Side-chain changes in a nanobody directed at a Microbacterium DUF3263 protein

The site on the DUF3263 domain-containing protein from Microbacterium posed a problem of mixed chemistry. Its helices and loops placed small residues and exposed rings among flexible, positively charged arginines, so a binder had to cover nonpolar surface while accommodating charge. All structures and binding outcomes here were computed, and none has experimental backing.

Target sequence, possibly one domain of the protein: MASWPAMPAPTPADLLDFERAHPRHNGSKEEKIIRELGIGPARYYQLLARVAASPEGMQHDPLTARRVRERGSRRLVA

Starting nanobody (VHH) sequence: EVQLQASGGGLVQPGGSLRLSCAASGIIFSIYLVSWYRQAPGKQREVVATILNDGLTFYQDSVEGRFTISRDMAKNTVYLQMNSLKPEDTAVYFCNALVVLGGATEYWGQGTQVTVSS

Predicted structure:
Amino acid sequence: MASWPAMPAPTPADLLDFERAHPRHNGSKEEKIIRELGIGPARYYQLLARVAASPEGMQHDPLTARRVRERGSRRLVA
Amino acid sequence: EVQLQASGGGLVQPGGSLRLSCAASGIIFSIYLVSWYRQAPGKQREVVATILNDGLTFYQDSVEGRFTISRDMAKNTVYLQMNSLKPEDTAVYFCNALVVLGGATEYWGQGTQVTVSS
């Protein structure tokens, strides 16, 4: 039985680059998340939120990171 | 600090329904998302449903169409409605809140047991 290399975990850069390229959620994005990043969509959005709040993420792509943070956090205040 | 109280677990027959609740208290105005996780014996904890602050929801493939995550903002409570339950849904369920206020901090509720058995 041949052993396949494990798909590497997405890095902060991988997650932000993917979000920049695919800003709207839809079924095509879900398929690409699974195929290209090797994780499910729920896990993707969990990781994306953490990376967008991290120093590494803000250094890599500050505009995408800001959009992710603002999309979810401040709209419920008021 | 944010405190989370999960409840609503129990024993049900296959095909049955349960609704889990995750009530948040403390300073909650910066909760970015809430997720339900589950952990079956001998298995790793896994995310089953997530609701973002803007209302967008996501589900693990194995529960989509059967589980629904929702939020009552007046009660600061997130729900997981679980329908058409199967034995493989048996697990301890946890809620998790991700708070983003300058940085990212996770808060976990205590687990609530769900058992699906004949």

Numbering ran sequentially along each chain rather than following an antibody scheme. Every change was made in the binder, whose variable loops are CDR1, CDR2 and CDR3. Each variant was built on and compared with the parent, the best design up to that point.

The first variant, p.Gly102Arg, replaced a CDR3 glycine that grazed target Ala53. Its effect on predicted binding was essentially nil, and the parent was kept. The arginine also only brushed Ala53, while binder Leu98 lost contact with target Ala49. Position 102 probably lay too near the edge for the added side chain to contribute.

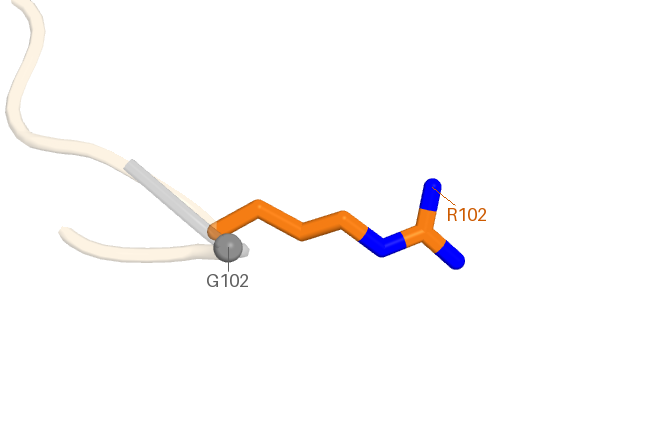
The p.Gly102Arg change, with no target residue close enough to draw; close-ups show the old side chain in gray, the new one in orange and target residues in blue. Only one of the repeated predictions is pictured each time, with dashes for its possible hydrogen bonds; the text follows the consensus of the predictions, so the two can differ.

The p.Tyr32Ile change removed a CDR1 ring that rested against target Ala49, Val68 and Gly72. Binding was predicted to weaken relative to the parent, which was retained. The variant could not be placed reliably on the target. A shorter, branched side chain presumably could not span these small residues as a flat ring did.

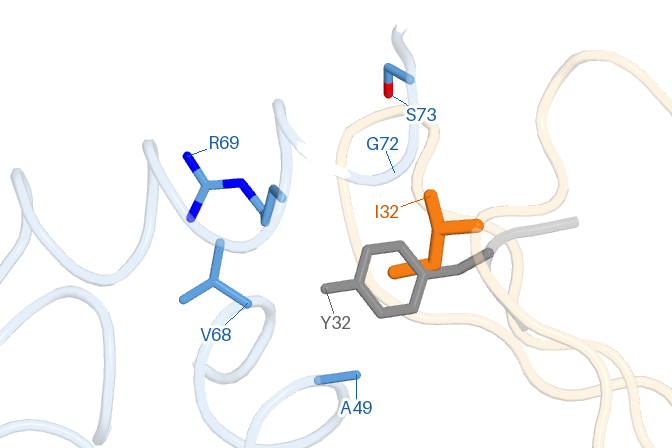
The p.Tyr32Ile change with target Ala49, Val68, Arg69, Gly72 and Ser73.

In p.Leu52Arg+p.Phe58Val, both changes fell in CDR2, where Leu52 touched target Tyr45 and Phe58 lay against target His25, Pro41, Ala42 and Tyr45. The complex was predicted to form less readily, and the pair was dropped. No dependable binding geometry emerged. Either the added charge or the missing ring could have disturbed the packing around Tyr45.

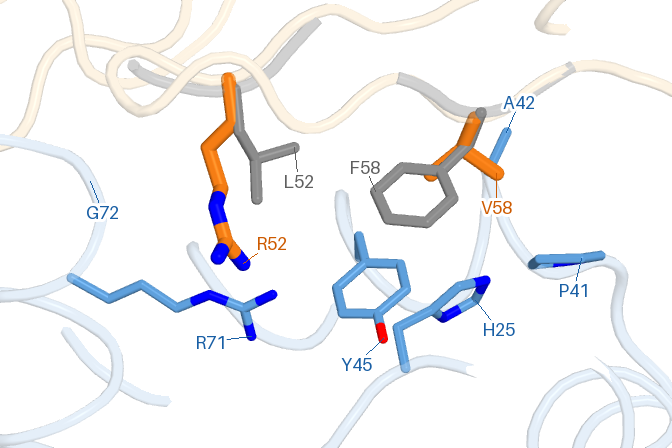
The p.Leu52Arg+p.Phe58Val variant laid onto the parent's pose, with target His25, Pro41, Ala42, Tyr45, Arg71 and Gly72.

The p.Phe58Thr+p.Glu106Tyr variant replaced the same ring and a CDR3 glutamate that formed a salt bridge with target Arg50. It was predicted to bind less tightly than the parent and was set aside. Its position on the target was uncertain. Broad nonpolar coverage and a charge pair had been removed together, so their costs could not be separated.

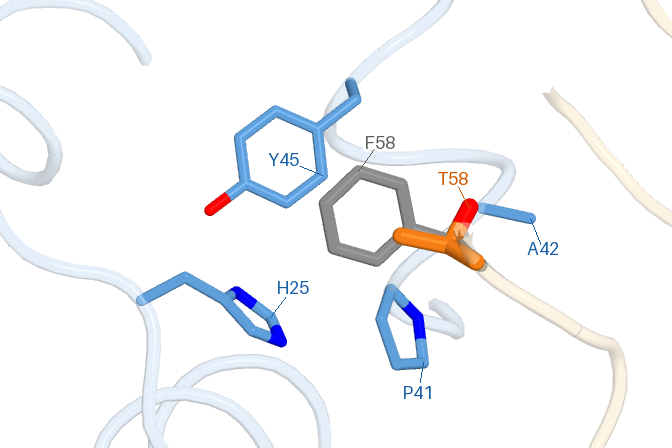
The p.Phe58Thr change laid onto the parent's pose, with target His25, Pro41, Ala42 and Tyr45.

The p.Tyr32Phe+p.Leu101Asn variant took the hydroxyl off the ring facing target Ala49, Val68 and Gly72, and replaced a CDR3 leucine that had no lasting target contact. Together the changes improved predicted binding, and the variant became the parent. Phe32 kept the same partners, and Asn101 remained free of steady contact. Binder Phe58 gained target Glu30, while binder Leu98 traded target Ala49 for Gln46. A fully nonpolar ring may have suited its patch better, but neither change was tested alone.

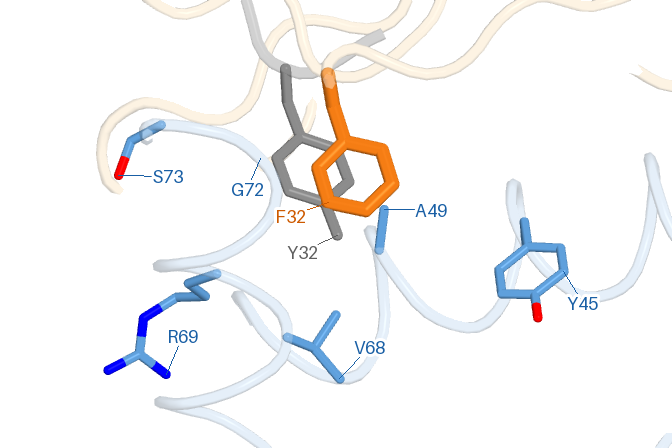
The p.Tyr32Phe change with target Tyr45, Ala49, Val68, Arg69, Gly72 and Ser73.

The p.Phe29Asp change replaced a CDR1 ring that, in this parent, leaned on target Arg75. Computed binding strengthened, and the change was carried forward. Asp29 made no persistent target contact, so direct contacts did not explain the gain. A negative charge near the arginine-rich end of the target may have been favorable.

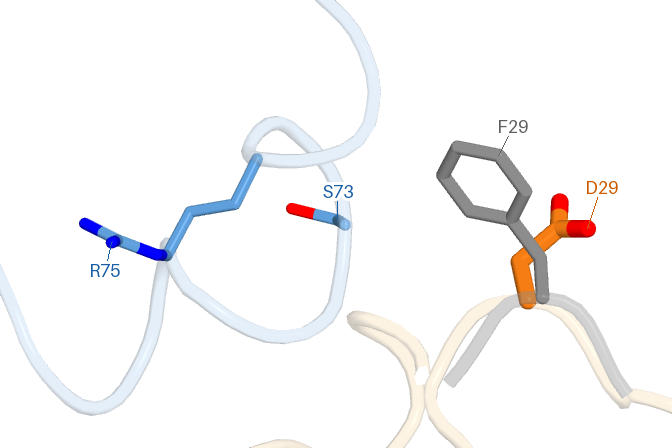
The p.Phe29Asp change with target Ser73 and Arg75.

The p.Leu33Phe change enlarged a CDR1 side chain seated against target Tyr45 and Gln46. The complex was predicted to form far less readily, and leucine was retained. The model gave no trustworthy arrangement of the chains. The space against this helix probably fitted leucine too closely to admit a rigid ring.

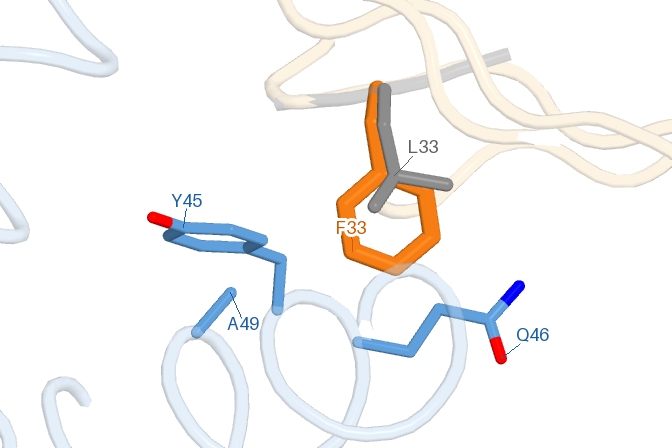
The p.Leu33Phe change with target Tyr45, Gln46 and Ala49.

The p.Leu33Asp+p.Leu52Arg variant put charges in place of two leucines, both touching target Tyr45 and the first also Gln46. It was predicted to bind far less tightly than the parent and was discarded. Its placement was unresolved. Burying charged groups against Tyr45 would probably have meant stripping away their water with little in return, although neither change was isolated.

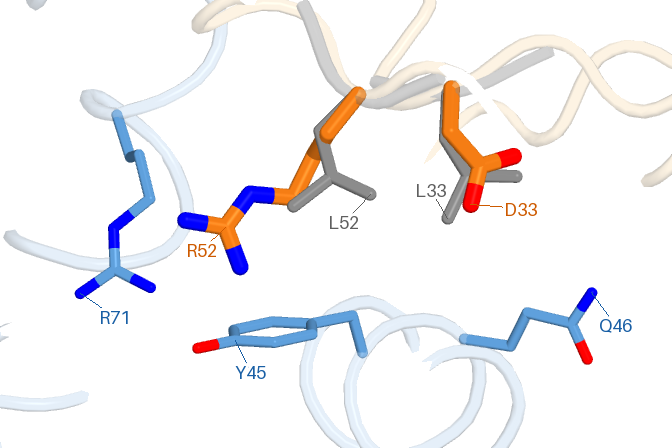
The p.Leu33Asp+p.Leu52Arg variant laid onto the parent's pose, with target Tyr45, Gln46 and Arg71.

In p.Phe32Tyr+p.Gly102Tyr, the hydroxyl returned to the ring contacting target Ala49 and Val68, and tyrosine replaced the glycine skimming target Ala53. The pair reduced predicted binding, so the parent stood. Tyr32 kept those partners, reached target Gly72 and formed a hydrogen bond to the Val68 backbone, while Tyr102 scarcely met Ala53. The added contacts did not account for the decline. Burial of the hydroxyl or lost flexibility in CDR3 might have contributed.

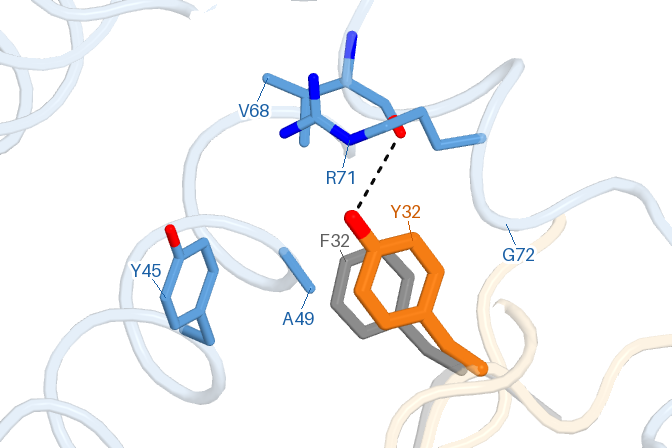
The p.Phe32Tyr change with target Tyr45, Ala49, Val68, Arg71 and Gly72.

The p.Phe32Asp change put a small acid in place of the ring on target Ala49 and Val68. Predicted binding was greatly weakened, and phenylalanine stayed. No reliable complex was obtained. Although the target had arginines nearby, the immediate partners were nonpolar, and aspartate probably neither covered them nor tolerated burial there.

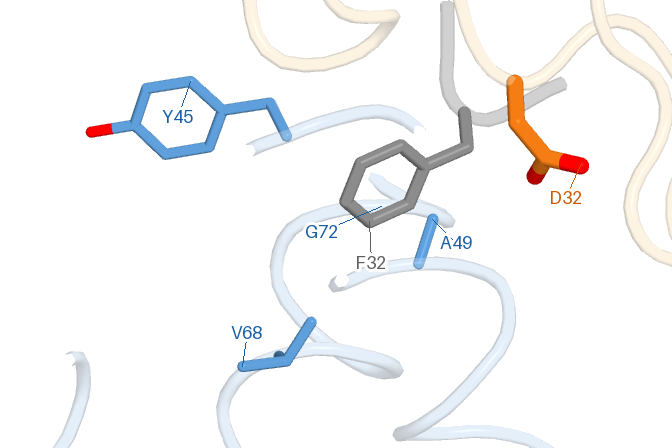
The p.Phe32Asp change with target Tyr45, Ala49, Val68 and Gly72.

The p.Leu98Phe+p.Ala104Gln variant enlarged two CDR3 residues, Leu98 against target Gln46 and Arg50, and Ala104 against Arg50. Complex formation was predicted to be much less favorable, and neither change was kept. The binder could not be positioned with confidence. Crowding around Arg50 by either larger side chain was a plausible cause.

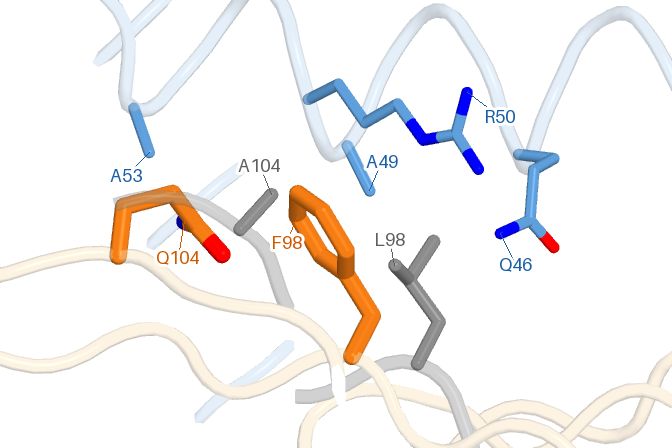
The p.Leu98Phe+p.Ala104Gln changes with target Gln46, Ala49, Arg50 and Ala53.

The p.Leu98Met+p.Gly103Arg variant again replaced the leucine on target Gln46 and Arg50, along with a CDR3 glycine in marginal contact with target Ala53. It was predicted to bind much less tightly than the parent and was dropped. Met98 kept both partners and added target Ala49, Arg103 remained marginal, and binder Val47 gained target Ala42. These contacts left the loss unexplained. Replacing glycine may have strained the loop, or the new charge may have been repelled by the target's arginines.

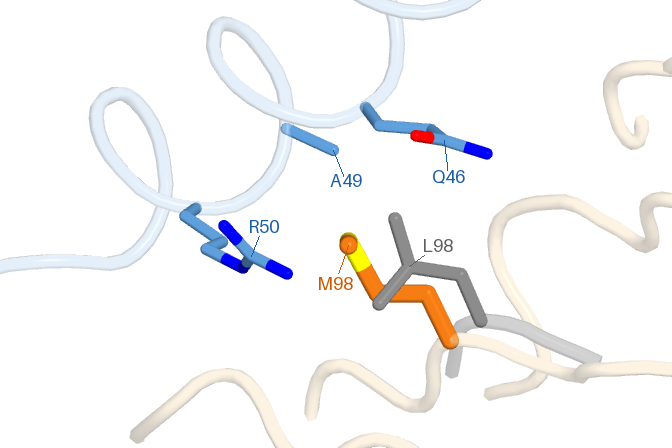
The p.Leu98Met change with target Gln46, Ala49 and Arg50.

In p.Leu52Asp+p.Asn53Val, the CDR2 leucine on target Tyr45 was replaced together with an asparagine that lay against target Gly72 and hydrogen-bonded to its backbone. The combination sharply reduced predicted binding, and the parent remained. No well-defined pose resulted. Aspartate was probably a poor partner for the ring, and valine's side chain could not form the hydrogen bond, so either might have been responsible.

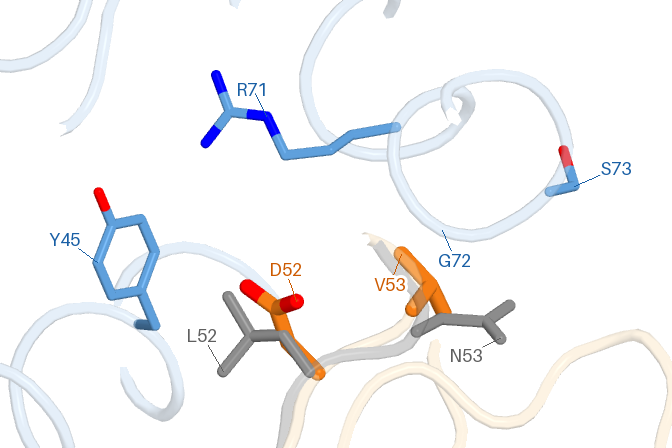
The p.Leu52Asp+p.Asn53Val variant laid onto the parent's pose, with target Tyr45, Arg71, Gly72 and Ser73.

The p.Phe32Asn+p.Thr50Asp variant replaced the ring on target Ala49 and Val68 and a CDR2 threonine that lightly touched target Ala42. Computed binding was far weaker than the parent's, and the variant was set aside. Its orientation on the target was uncertain. The result was consistent with the earlier losses on removing the ring at position 32, although Asp50 may have added its own penalty.

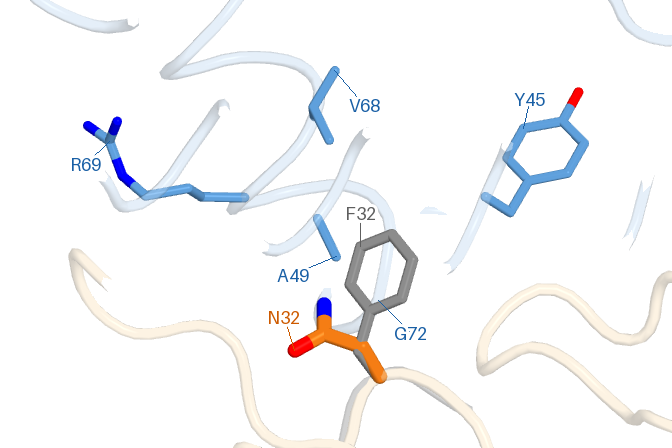
The p.Phe32Asn change laid onto the parent's pose, with target Tyr45, Ala49, Val68, Arg69 and Gly72.

The p.Val100Tyr change enlarged a CDR3 residue that rested on target Arg69. The complex was predicted to form less readily, so valine was kept. Tyr100 contacted target Ala49, Ala53 and Arg69 and hydrogen-bonded to the Ala49 backbone, but the binder shifted. Its Leu98 exchanged target Gln46 for Ala49, its Ala104 lost target Arg50, and its Val47 met target Arg43. The ring apparently made room for itself at the expense of the existing fit.

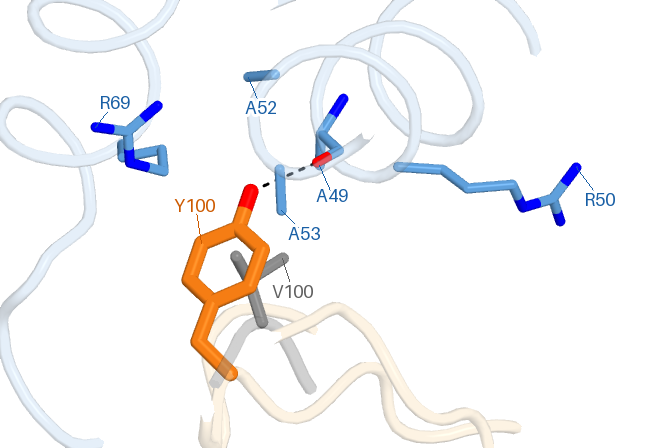
The p.Val100Tyr change with target Ala49, Arg50, Ala52, Ala53 and Arg69.

The p.Leu56Tyr change replaced a CDR2 leucine lying against target His25. This variant was predicted to bind less tightly than the parent and was not carried forward. Tyr56 touched target His25 and Asn26 and formed hydrogen bonds to Glu30 and the backbone of Asn26 and Gly27. Binder Phe32, Val47 and Leu52 also gained contacts. The richer interface did not explain the result, though the new bonds may merely have replaced bonds to water.

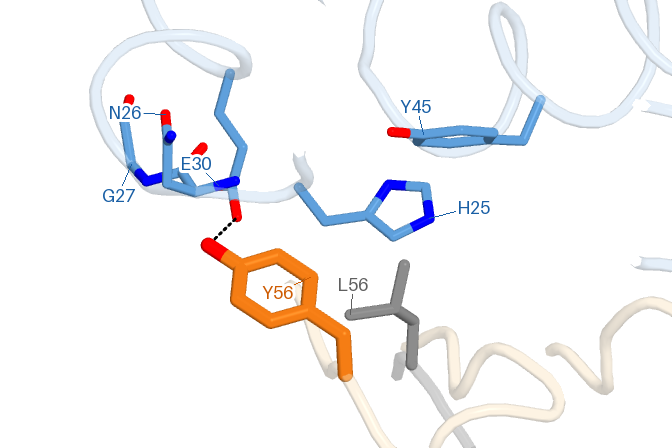
The p.Leu56Tyr change with target His25, Asn26, Gly27, Glu30 and Tyr45.

The p.Asp54Glu+p.Leu56Val variant lengthened a CDR2 acid then salt-bridged to target Arg75 and shortened the leucine on target His25. The pair improved predicted binding, and the variant became the parent. Glu54 paired with target Arg71, as Asp54 had in the starting design, and Val56 still touched His25. Binder Phe32 gained target Tyr45, while binder Asn53 no longer rested on target Gly72. Longer reach at 54 or less bulk at 56 may have let the loop settle better, but neither was isolated.

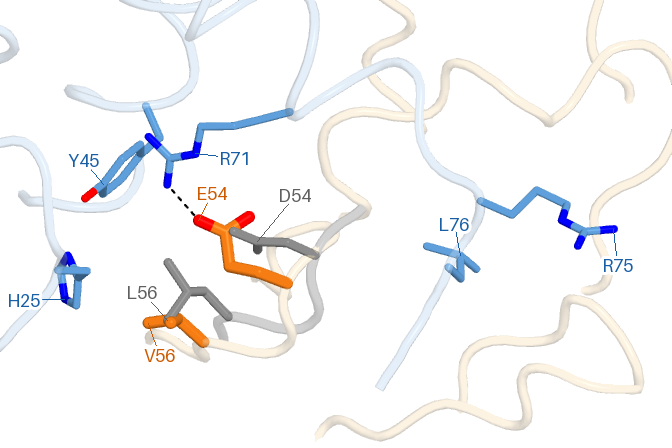
The p.Asp54Glu+p.Leu56Val changes with target His25, Tyr45, Arg71, Arg75 and Leu76.

The p.Ser30Phe+p.Phe58Asp variant replaced a CDR1 serine lacking steady contact and the ring spanning target His25, Glu30, Pro41, Ala42 and Tyr45. Predicted binding fell sharply, and the parent was retained. The binder adopted a different pose in which neither new residue engaged the target consistently. Loss of the ring was the likelier cause, since the other variants lacking it also fared worse, but it was never removed alone.

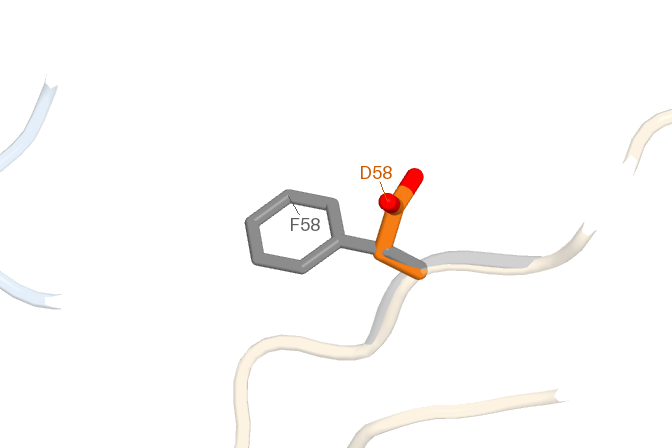
The p.Phe58Asp change, with the parent laid onto the variant's pose and no target residue close enough to draw.

The best design overall was p.Phe29Asp+p.Tyr32Phe+p.Asp54Glu+p.Leu56Val+p.Leu101Asn. It was predicted to bind far better than the starting nanobody, and its interface was modelled with confidence. In that model, binder Asp29 touched target Arg75, and binder Asn53 hydrogen-bonded to the backbone of target Arg71, Arg74 and Leu76.

Final sequence: EVQLQASGGGLVQPGGSLRLSCAASGIIDSIFLVSWYRQAPGKQREVVATILNEGVTFYQDSVEGRFTISRDMAKNTVYLQMNSLKPEDTAVYFCNALVVNGGATEYWGQGTQVTVSS

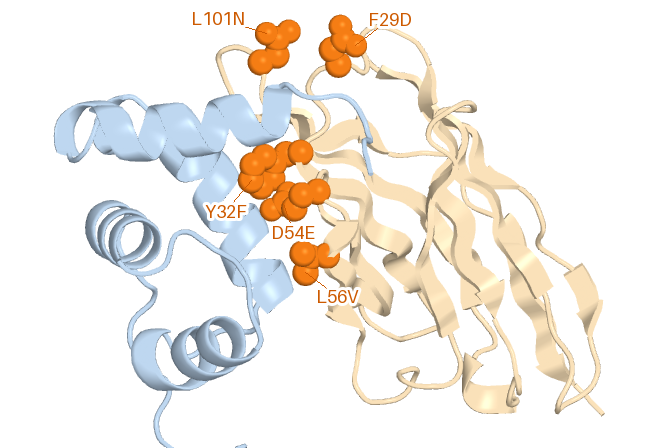
The whole final complex, with the target in pale blue, the binder in pale orange and side chains differing from the start as orange spheres.

The predictions favored a closely fitted nonpolar center on this target. Binder position 32 called for a ring, preferably phenylalanine, over target Tyr45, Ala49 and Val68. Binder Phe58 covered the patch from target His25 to Pro41, Ala42 and Tyr45, and leucines at 33, 52 and 98 lined the helix bearing Tyr45 and Gln46. Compact valines suited binder positions 56 and 100. Around this center, the favored design placed acids by target arginines (Glu54 with Arg71, Glu106 with Arg50 and Asp29 near Arg75) and kept hydrogen bonds from binder Asn53 to the target backbone and binder Tyr37 to target Gln46. Support for positions 52, 53, 58, 98 and 106 came only from combined changes, and Tyr37 was never varied. The predictions disfavored charge in the nonpolar center, loss of either ring, and larger aromatic residues at 33, 56 or 100, even where these added hydrogen bonds.